Designing an antibody against a Novosphingobium carrier domain

How does an antibody grip a surface where oily side chains sit among negative charges? That was the problem posed by this site on a carrier domain-containing protein from Novosphingobium sp. Covering its leucines and phenylalanine meant also approaching aspartates and glutamates, which give up their water reluctantly.

The target: MPMSVDDAMAMFRDLLSELGREETAGRLSADTTVKELDLDSLEILEFLMLVDDRAGVEIEAEESGFDTSVGVLAELISQRSS

The starting antibody Fv: VH: EVQLVQSGAEVKKPGASVKVSCKASGYTFTLDFIYWVRQAPGQGLEWIGEISLSGSSTNFNEKFKSRATLTVDTSTSTAYLELSSLRSEDTAVYYCARLVQGGYWGQGTLVTVSS VL: DIQMTQSPSSLSASVGDRVTITCKASQNIYSSLAWFQQKPGKAPKGLIYSASYLWSGVPSRFSGSGSGTDFTLTISSLQPEDFATYYCQQYSSTPNTFGQGTKVEIK

Co-folded model of the target and the binder:
């Protein structure tokens, strides 16, 4: 079932809460950059795996960076989710 | 194929600095880091810190923050760990790793600090 | 800093044995725990992240479980190449910290 952009944003908040990043989850907006999530490498690995597990979307190397906003990622996930 | 190749072993005197390189080759995922740990002879692992491959994000173990510098040269895909004011307890094998892309590790760099 | 305590510090086992290693965190780390394998003279190798997810290429005989403060690595049927030292590591807070290691030796 395709995920809306709002659904993807809600999923991101849930994932951040599961990492123990409650304050970040509460402040998350479409303009928040990946850098501003302040995740370390293993948290990023966990986050990407959980996105794949829940939305069926594998993010490609050229599609994201630390300056990429979560809103951009949410749109990408929404476009590719089935 | 992803590979991490580290610079060779170093022998240093107390008070000197050392700079260990870690060259990444192969496909690069932009959300990845170069992860740095060390291991003193016969001891366990100690986290030093990490730096994103873009150079835009750095996380340090506060223990090392005053003496350690992590950098990346994006044009050569090479990360560097520089550790200053060396002491004998800094004698260790220093490892770099890329954990987001399948857990690839460098071969290690032995740094020996002795007078 | 979050202290990670592994048990046991060493064990002897035979090929085919089921091996269980535990790791306890001094405070809640959610599921932000990784397991690494290291053989003498070699770099560590990632086995498990997020308490239970295998890194790519890791044999299915390795499994992990737990959340909060108590975590377990299990090798369902020990193979000759599994004799190594195993480390847990938390990444819930800075600094990331490792357990002291568990050496798995040939009986």

Every structure and binding effect described here was predicted by computer, and none was measured in a laboratory. Residues are numbered sequentially along each chain, without an antibody numbering scheme. Each round was compared with the working design, the best so far.

Round 1. We began with heavy-chain Tyr27 to Phe and light-chain Ser32 to Asp. The tyrosine lay against target Ala61, and the serine grazed target Leu19 and Glu46. Predicted binding was impaired, so both edits were dropped. Phe27 found no steady contact, and Asp32 sat near target Glu43 and Glu46. Charge repulsion was a plausible cause, though neither edit was tested alone.

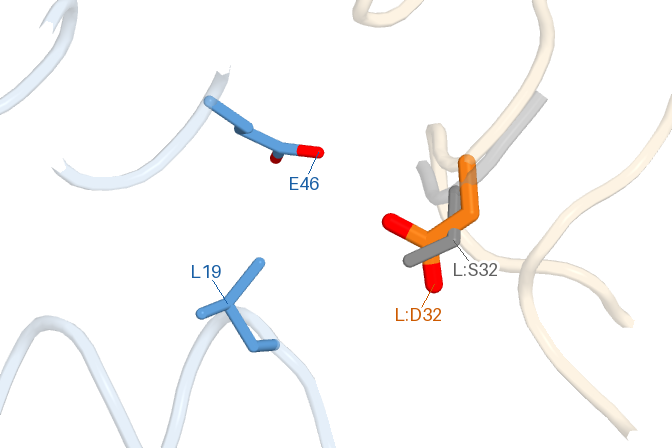
Light-chain Ser32 to Asp near target Leu19 and Glu46, with the old side chain gray, the new one orange and target residues blue. Dashes in these pictures mark polar contacts in a single prediction; the text counts only contacts that most of the models share.

Round 2. Next came heavy-chain Ser57 to Tyr, where the serine just brushed target Phe66. The complex was predicted to form more readily, and this became the working design. The tyrosine rested on target Lys35, Asp38 and Phe66, hydrogen-bonding to Asp38 and the Leu39 backbone. In this setting, a ring tipped with a hydroxyl probably suited the mixed surface.

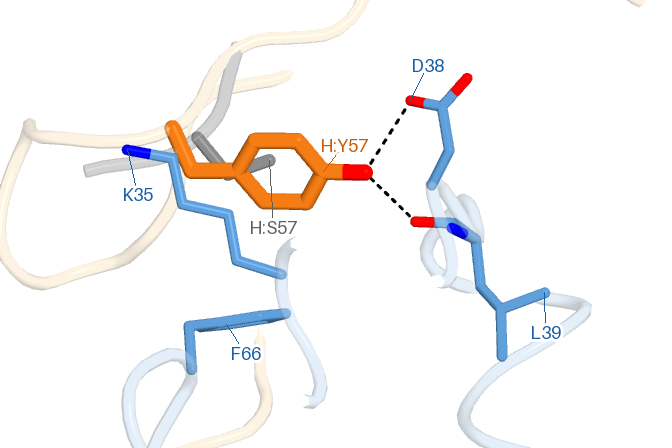
Heavy-chain Ser57 to Tyr, with target Lys35, Asp38, Leu39 and Phe66.

Round 3. Light-chain Ser92 to Arg replaced a serine in faint contact with target Glu43. Here, modelled binding got worse, and the serine stayed. The arginine lay against target Gly20 and made no salt bridge. It may have gained too little to pay for confining a long, charged side chain.

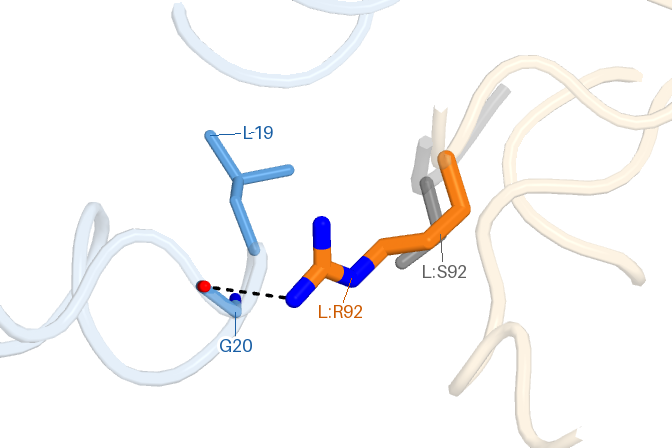
Light-chain Ser92 to Arg, with target Leu19 and Gly20.

Round 4. Heavy-chain Val100 to Leu came with light-chain Thr94 to Arg. The valine touched target Ser41, Ile44 and Leu45, while the threonine had no steady partner. The working design was outperformed in the prediction, and both edits were carried forward. Leu100 covered target Ile44 and Leu45. Arg94, although near target Arg21, made a salt bridge and a backbone hydrogen bond with target Asp38. Oily packing, charge pairing or both could have helped.

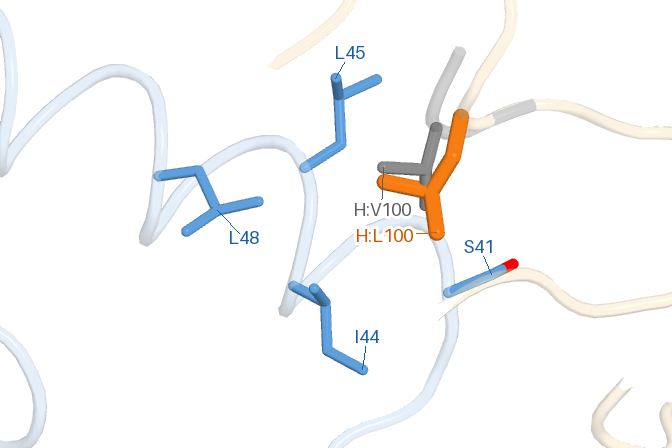
Heavy-chain Val100 to Leu, with target Ser41, Ile44, Leu45 and Leu48.

Round 5. Heavy-chain Leu31 to Ser shortened a side chain that lay across target Ser64, Gly65 and Phe66. The computed verdict was stabilizing for binding, and the edit was kept. The serine retained only Phe66, while heavy-chain Leu100 picked up target Ser41. The contacts did not explain the gain, though a smaller residue may have fitted this loop more comfortably.

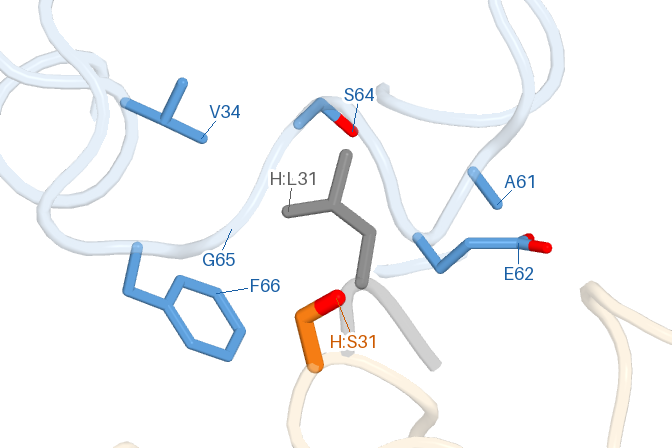
Heavy-chain Leu31 to Ser, with target Ala61, Ser64, Gly65 and Phe66.

Round 6. Light-chain Arg94 to Val replaced the arginine paired with target Asp38. Affinity was estimated to be lower than the working design's, so arginine remained. Valine made no steady contact, and heavy-chain Tyr57 lost its bond to the target Leu39 backbone. This suggested that positive charge was useful beside the acidic loop.

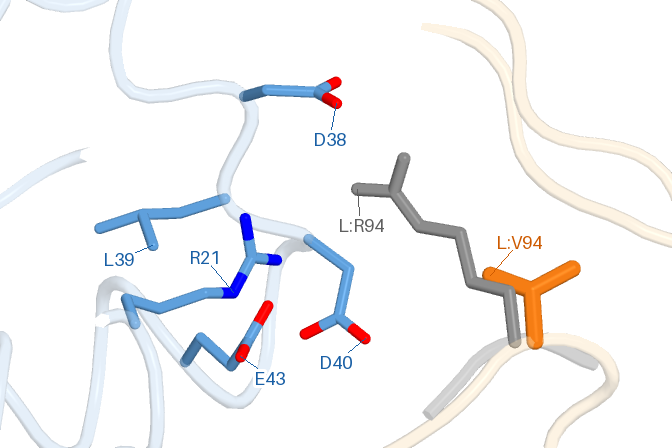
Light-chain Arg94 to Val, with target Arg21, Asp38 and Asp40.

Round 7. Heavy-chain Glu50 to Arg reversed a charge. The glutamate sat against the similarly charged target Asp40 and hydrogen-bonded to the side chain and backbone of target Ser41. Predicted binding was severely impaired, and the edit was discarded. Arginine formed a salt bridge with target Asp38, but the original Ser41 bonds vanished, and heavy-chain Phe33 lost target Ser41 and Ile44. That arrangement was apparently worth far more than a new charge pair.

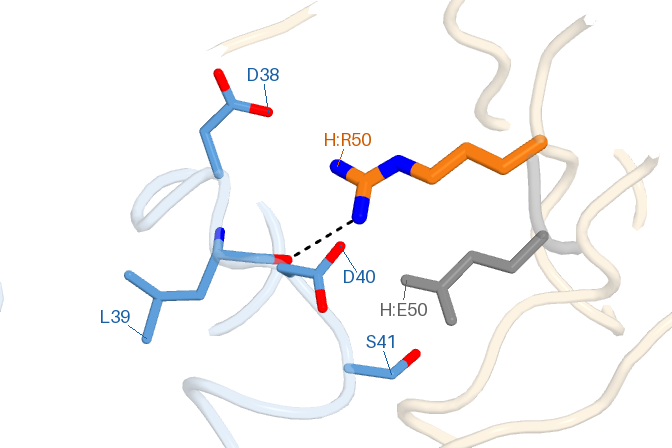
Heavy-chain Glu50 to Arg, with target Asp38, Leu39, Asp40 and Ser41.

Round 8. Two light-chain edits followed, Ser31 to Arg and Asn96 to His. The serine skimmed target Glu46, and the asparagine hydrogen-bonded to target Asp40. The complex was expected to form more readily, and both joined the working design. Arg31 lay against target Leu19 and Leu50, while His96 kept the Asp40 bond and added packing. Heavy-chain Asn59 also bonded to Asp40. Broader coverage probably helped, but neither edit could take sole credit.

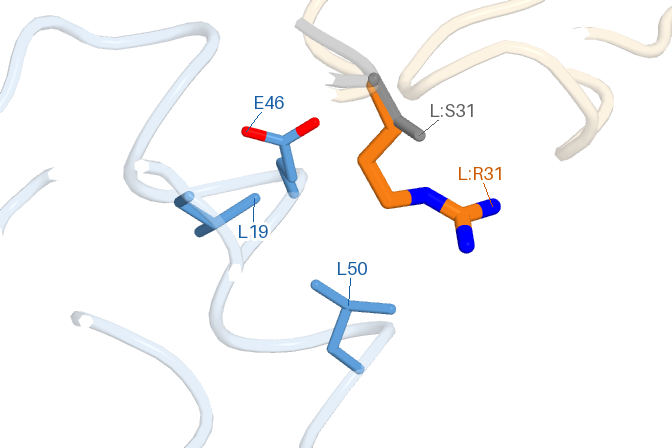
Light-chain Ser31 to Arg, with target Leu19, Glu46 and Leu50.

Round 9. In the heavy chain, Leu99 to Tyr accompanied Leu100 to Arg. The first leucine touched target Leu42, and the second touched target Ile44, Leu45 and Ala61. Modelled binding got far worse, so both leucines stayed. Tyr99 still met Leu42, and Arg100 hydrogen-bonded to target Ser64 but abandoned Ile44 and Leu45. Heavy-chain Tyr27 and Phe29 lost contacts too. Uncovering the oily patch was a likely cost, although the tyrosine may have contributed.

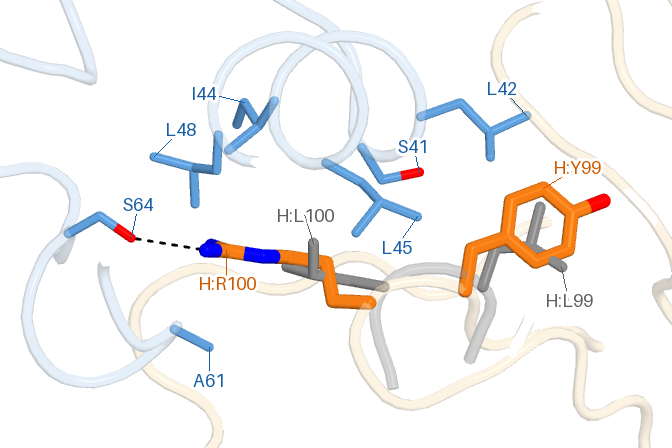
Heavy-chain Leu99 to Tyr and Leu100 to Arg, with target Leu42, Ile44, Leu45 and Ser64.

Round 10. Light-chain Tyr53 to Asn removed a ring that touched target Met49, Leu50 and Asp53 and hydrogen-bonded to the last. The variant roughly matched the working design in predicted binding and was not adopted. Asparagine kept only Met49, and light-chain Arg31 lost its packing, suggesting that these outer contacts mattered little.

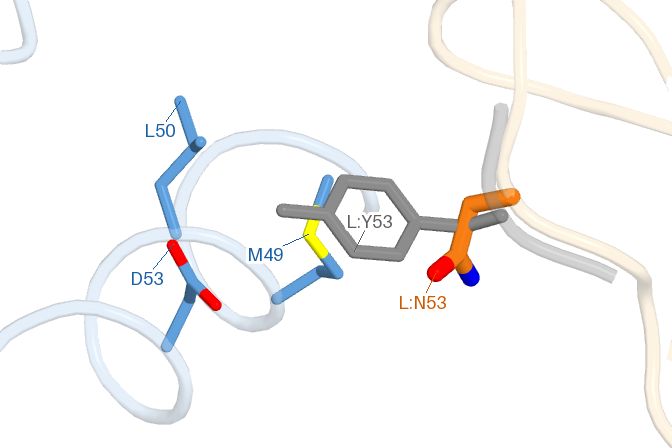
Light-chain Tyr53 to Asn, with target Met49, Leu50 and Asp53.

Round 11. Heavy-chain Tyr57 to Met replaced the ring that touched target Lys35, Asp38 and Phe66 and bonded to Asp38 and Leu39. The computed verdict was about neutral, and tyrosine stayed. Methionine kept Lys35 and Phe66 without either hydrogen bond, so those bonds seemed dispensable here.

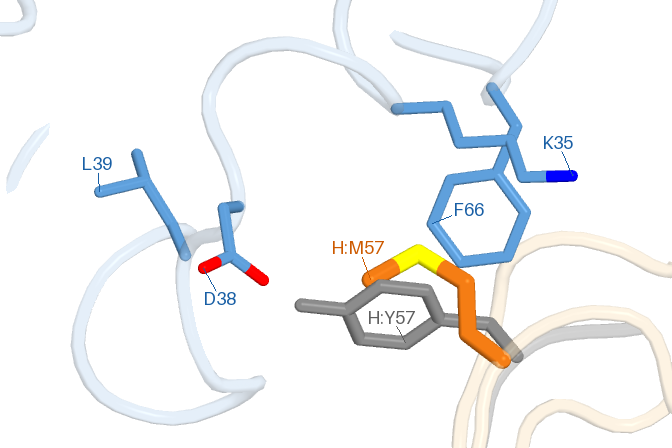
Heavy-chain Tyr57 to Met, with target Lys35, Asp38, Leu39 and Phe66.

Round 12. Light-chain Arg94 to Lys changed a residue that now made salt bridges with target Asp38 and Asp40. Estimated affinity was close to the working design's, and arginine was retained. Lysine made no steady contact. Since valine had fared worse, nearby positive charge may have mattered more than any fixed salt bridge.

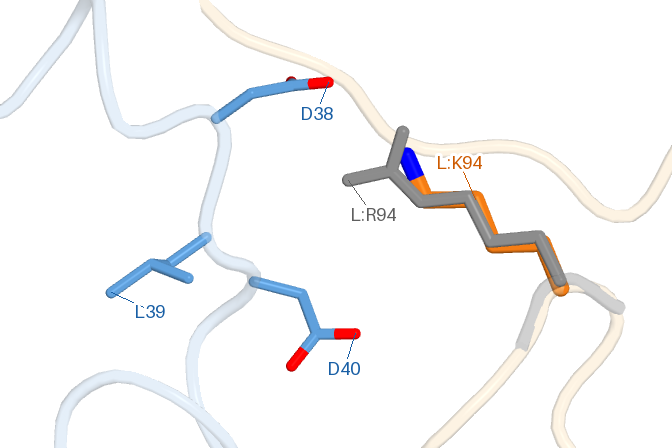
Light-chain Arg94 to Lys, with target Asp38, Leu39 and Asp40.

Round 13. Heavy-chain Tyr57 to Ser restored the starting residue, in place of the ring spanning target Lys35, Asp38 and Phe66. Predicted binding was essentially unchanged, and the working design stood. Serine touched only Phe66. Edits adopted since round 2 may have made the tyrosine's early advantage redundant.

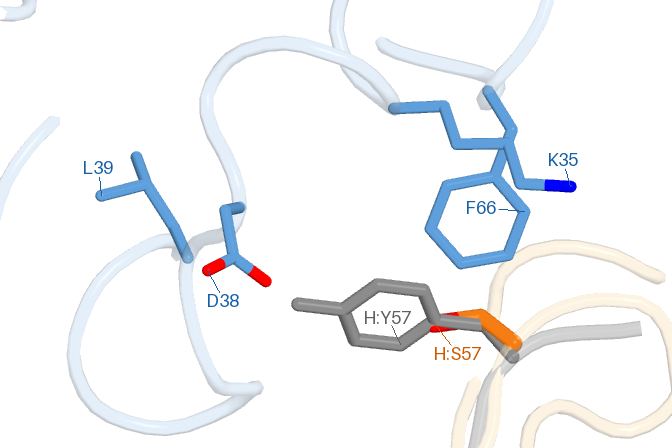
Heavy-chain Tyr57 to Ser, with target Lys35, Asp38, Leu39 and Phe66.

Round 14. Light-chain Tyr49 to Val altered a framework residue resting on target Leu45, Glu46 and Met49. The complex was predicted to form about as readily, and tyrosine was kept. Valine lost Glu46 but held Leu45 and Met49, which apparently sufficed.

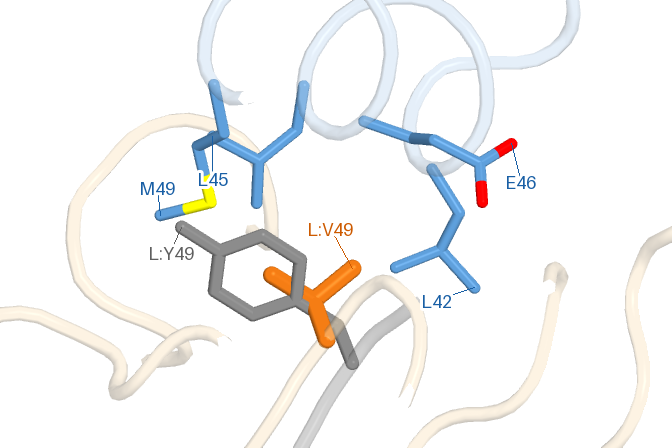
Light-chain Tyr49 to Val, with target Leu45, Glu46 and Met49.

Round 15. Light-chain Tyr49 to Leu revisited that ring on target Leu45, Glu46 and Met49. Modelled binding stayed about where it was, and the edit was set aside. Leucine touched all three, so this position seemed content with hydrophobic side chains of various sizes.

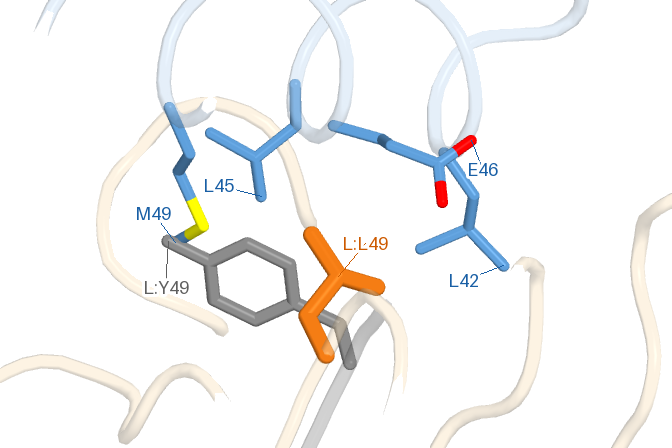
Light-chain Tyr49 to Leu, with target Leu45, Glu46 and Met49.

The best design was therefore the one from round 8, carrying heavy-chain Ser31, Tyr57 and Leu100 and light-chain Arg31, Arg94 and His96. It was predicted to bind far better than the start, with a confidently modelled interface.

Its sequence: VH: EVQLVQSGAEVKKPGASVKVSCKASGYTFTSDFIYWVRQAPGQGLEWIGEISLSGSYTNFNEKFKSRATLTVDTSTSTAYLELSSLRSEDTAVYYCARLLQGGYWGQGTLVTVSS VL: DIQMTQSPSSLSASVGDRVTITCKASQNIYRSLAWFQQKPGKAPKGLIYSASYLWSGVPSRFSGSGSGTDFTLTISSLQPEDFATYYCQQYSSRPHTFGQGTKVEIK

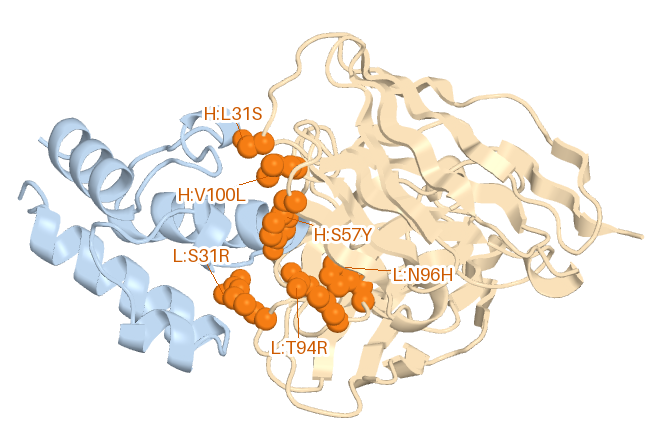
The final complex, with the target pale blue, the antibody pale orange and side chains that differ from the start as orange spheres.

So what did this target want? The predictions favored hydrophobic cover for target Leu42, Ile44 and Leu45, supplied by heavy-chain Phe33, Leu99 and Leu100 and light-chain Trp55 and Tyr91. They favored heavy-chain Glu50 bonding to target Ser41, a positive light-chain residue 94 near target Asp38 and Asp40, and a small heavy-chain residue 31 beside target Phe66. Light-chain Arg31 and His96 were favored as a pair. Heavy-chain position 57 and light-chain positions 49 and 53 tolerated the substitutions tried in the final design.

The predictions disfavored arginine at heavy-chain 50 or light-chain 92. With less certainty, because the edits came in pairs, they also argued against an acid facing target Glu43 and Glu46 and against a charge over the oily patch. Even on this acidic surface, positive charge was favored only in particular places.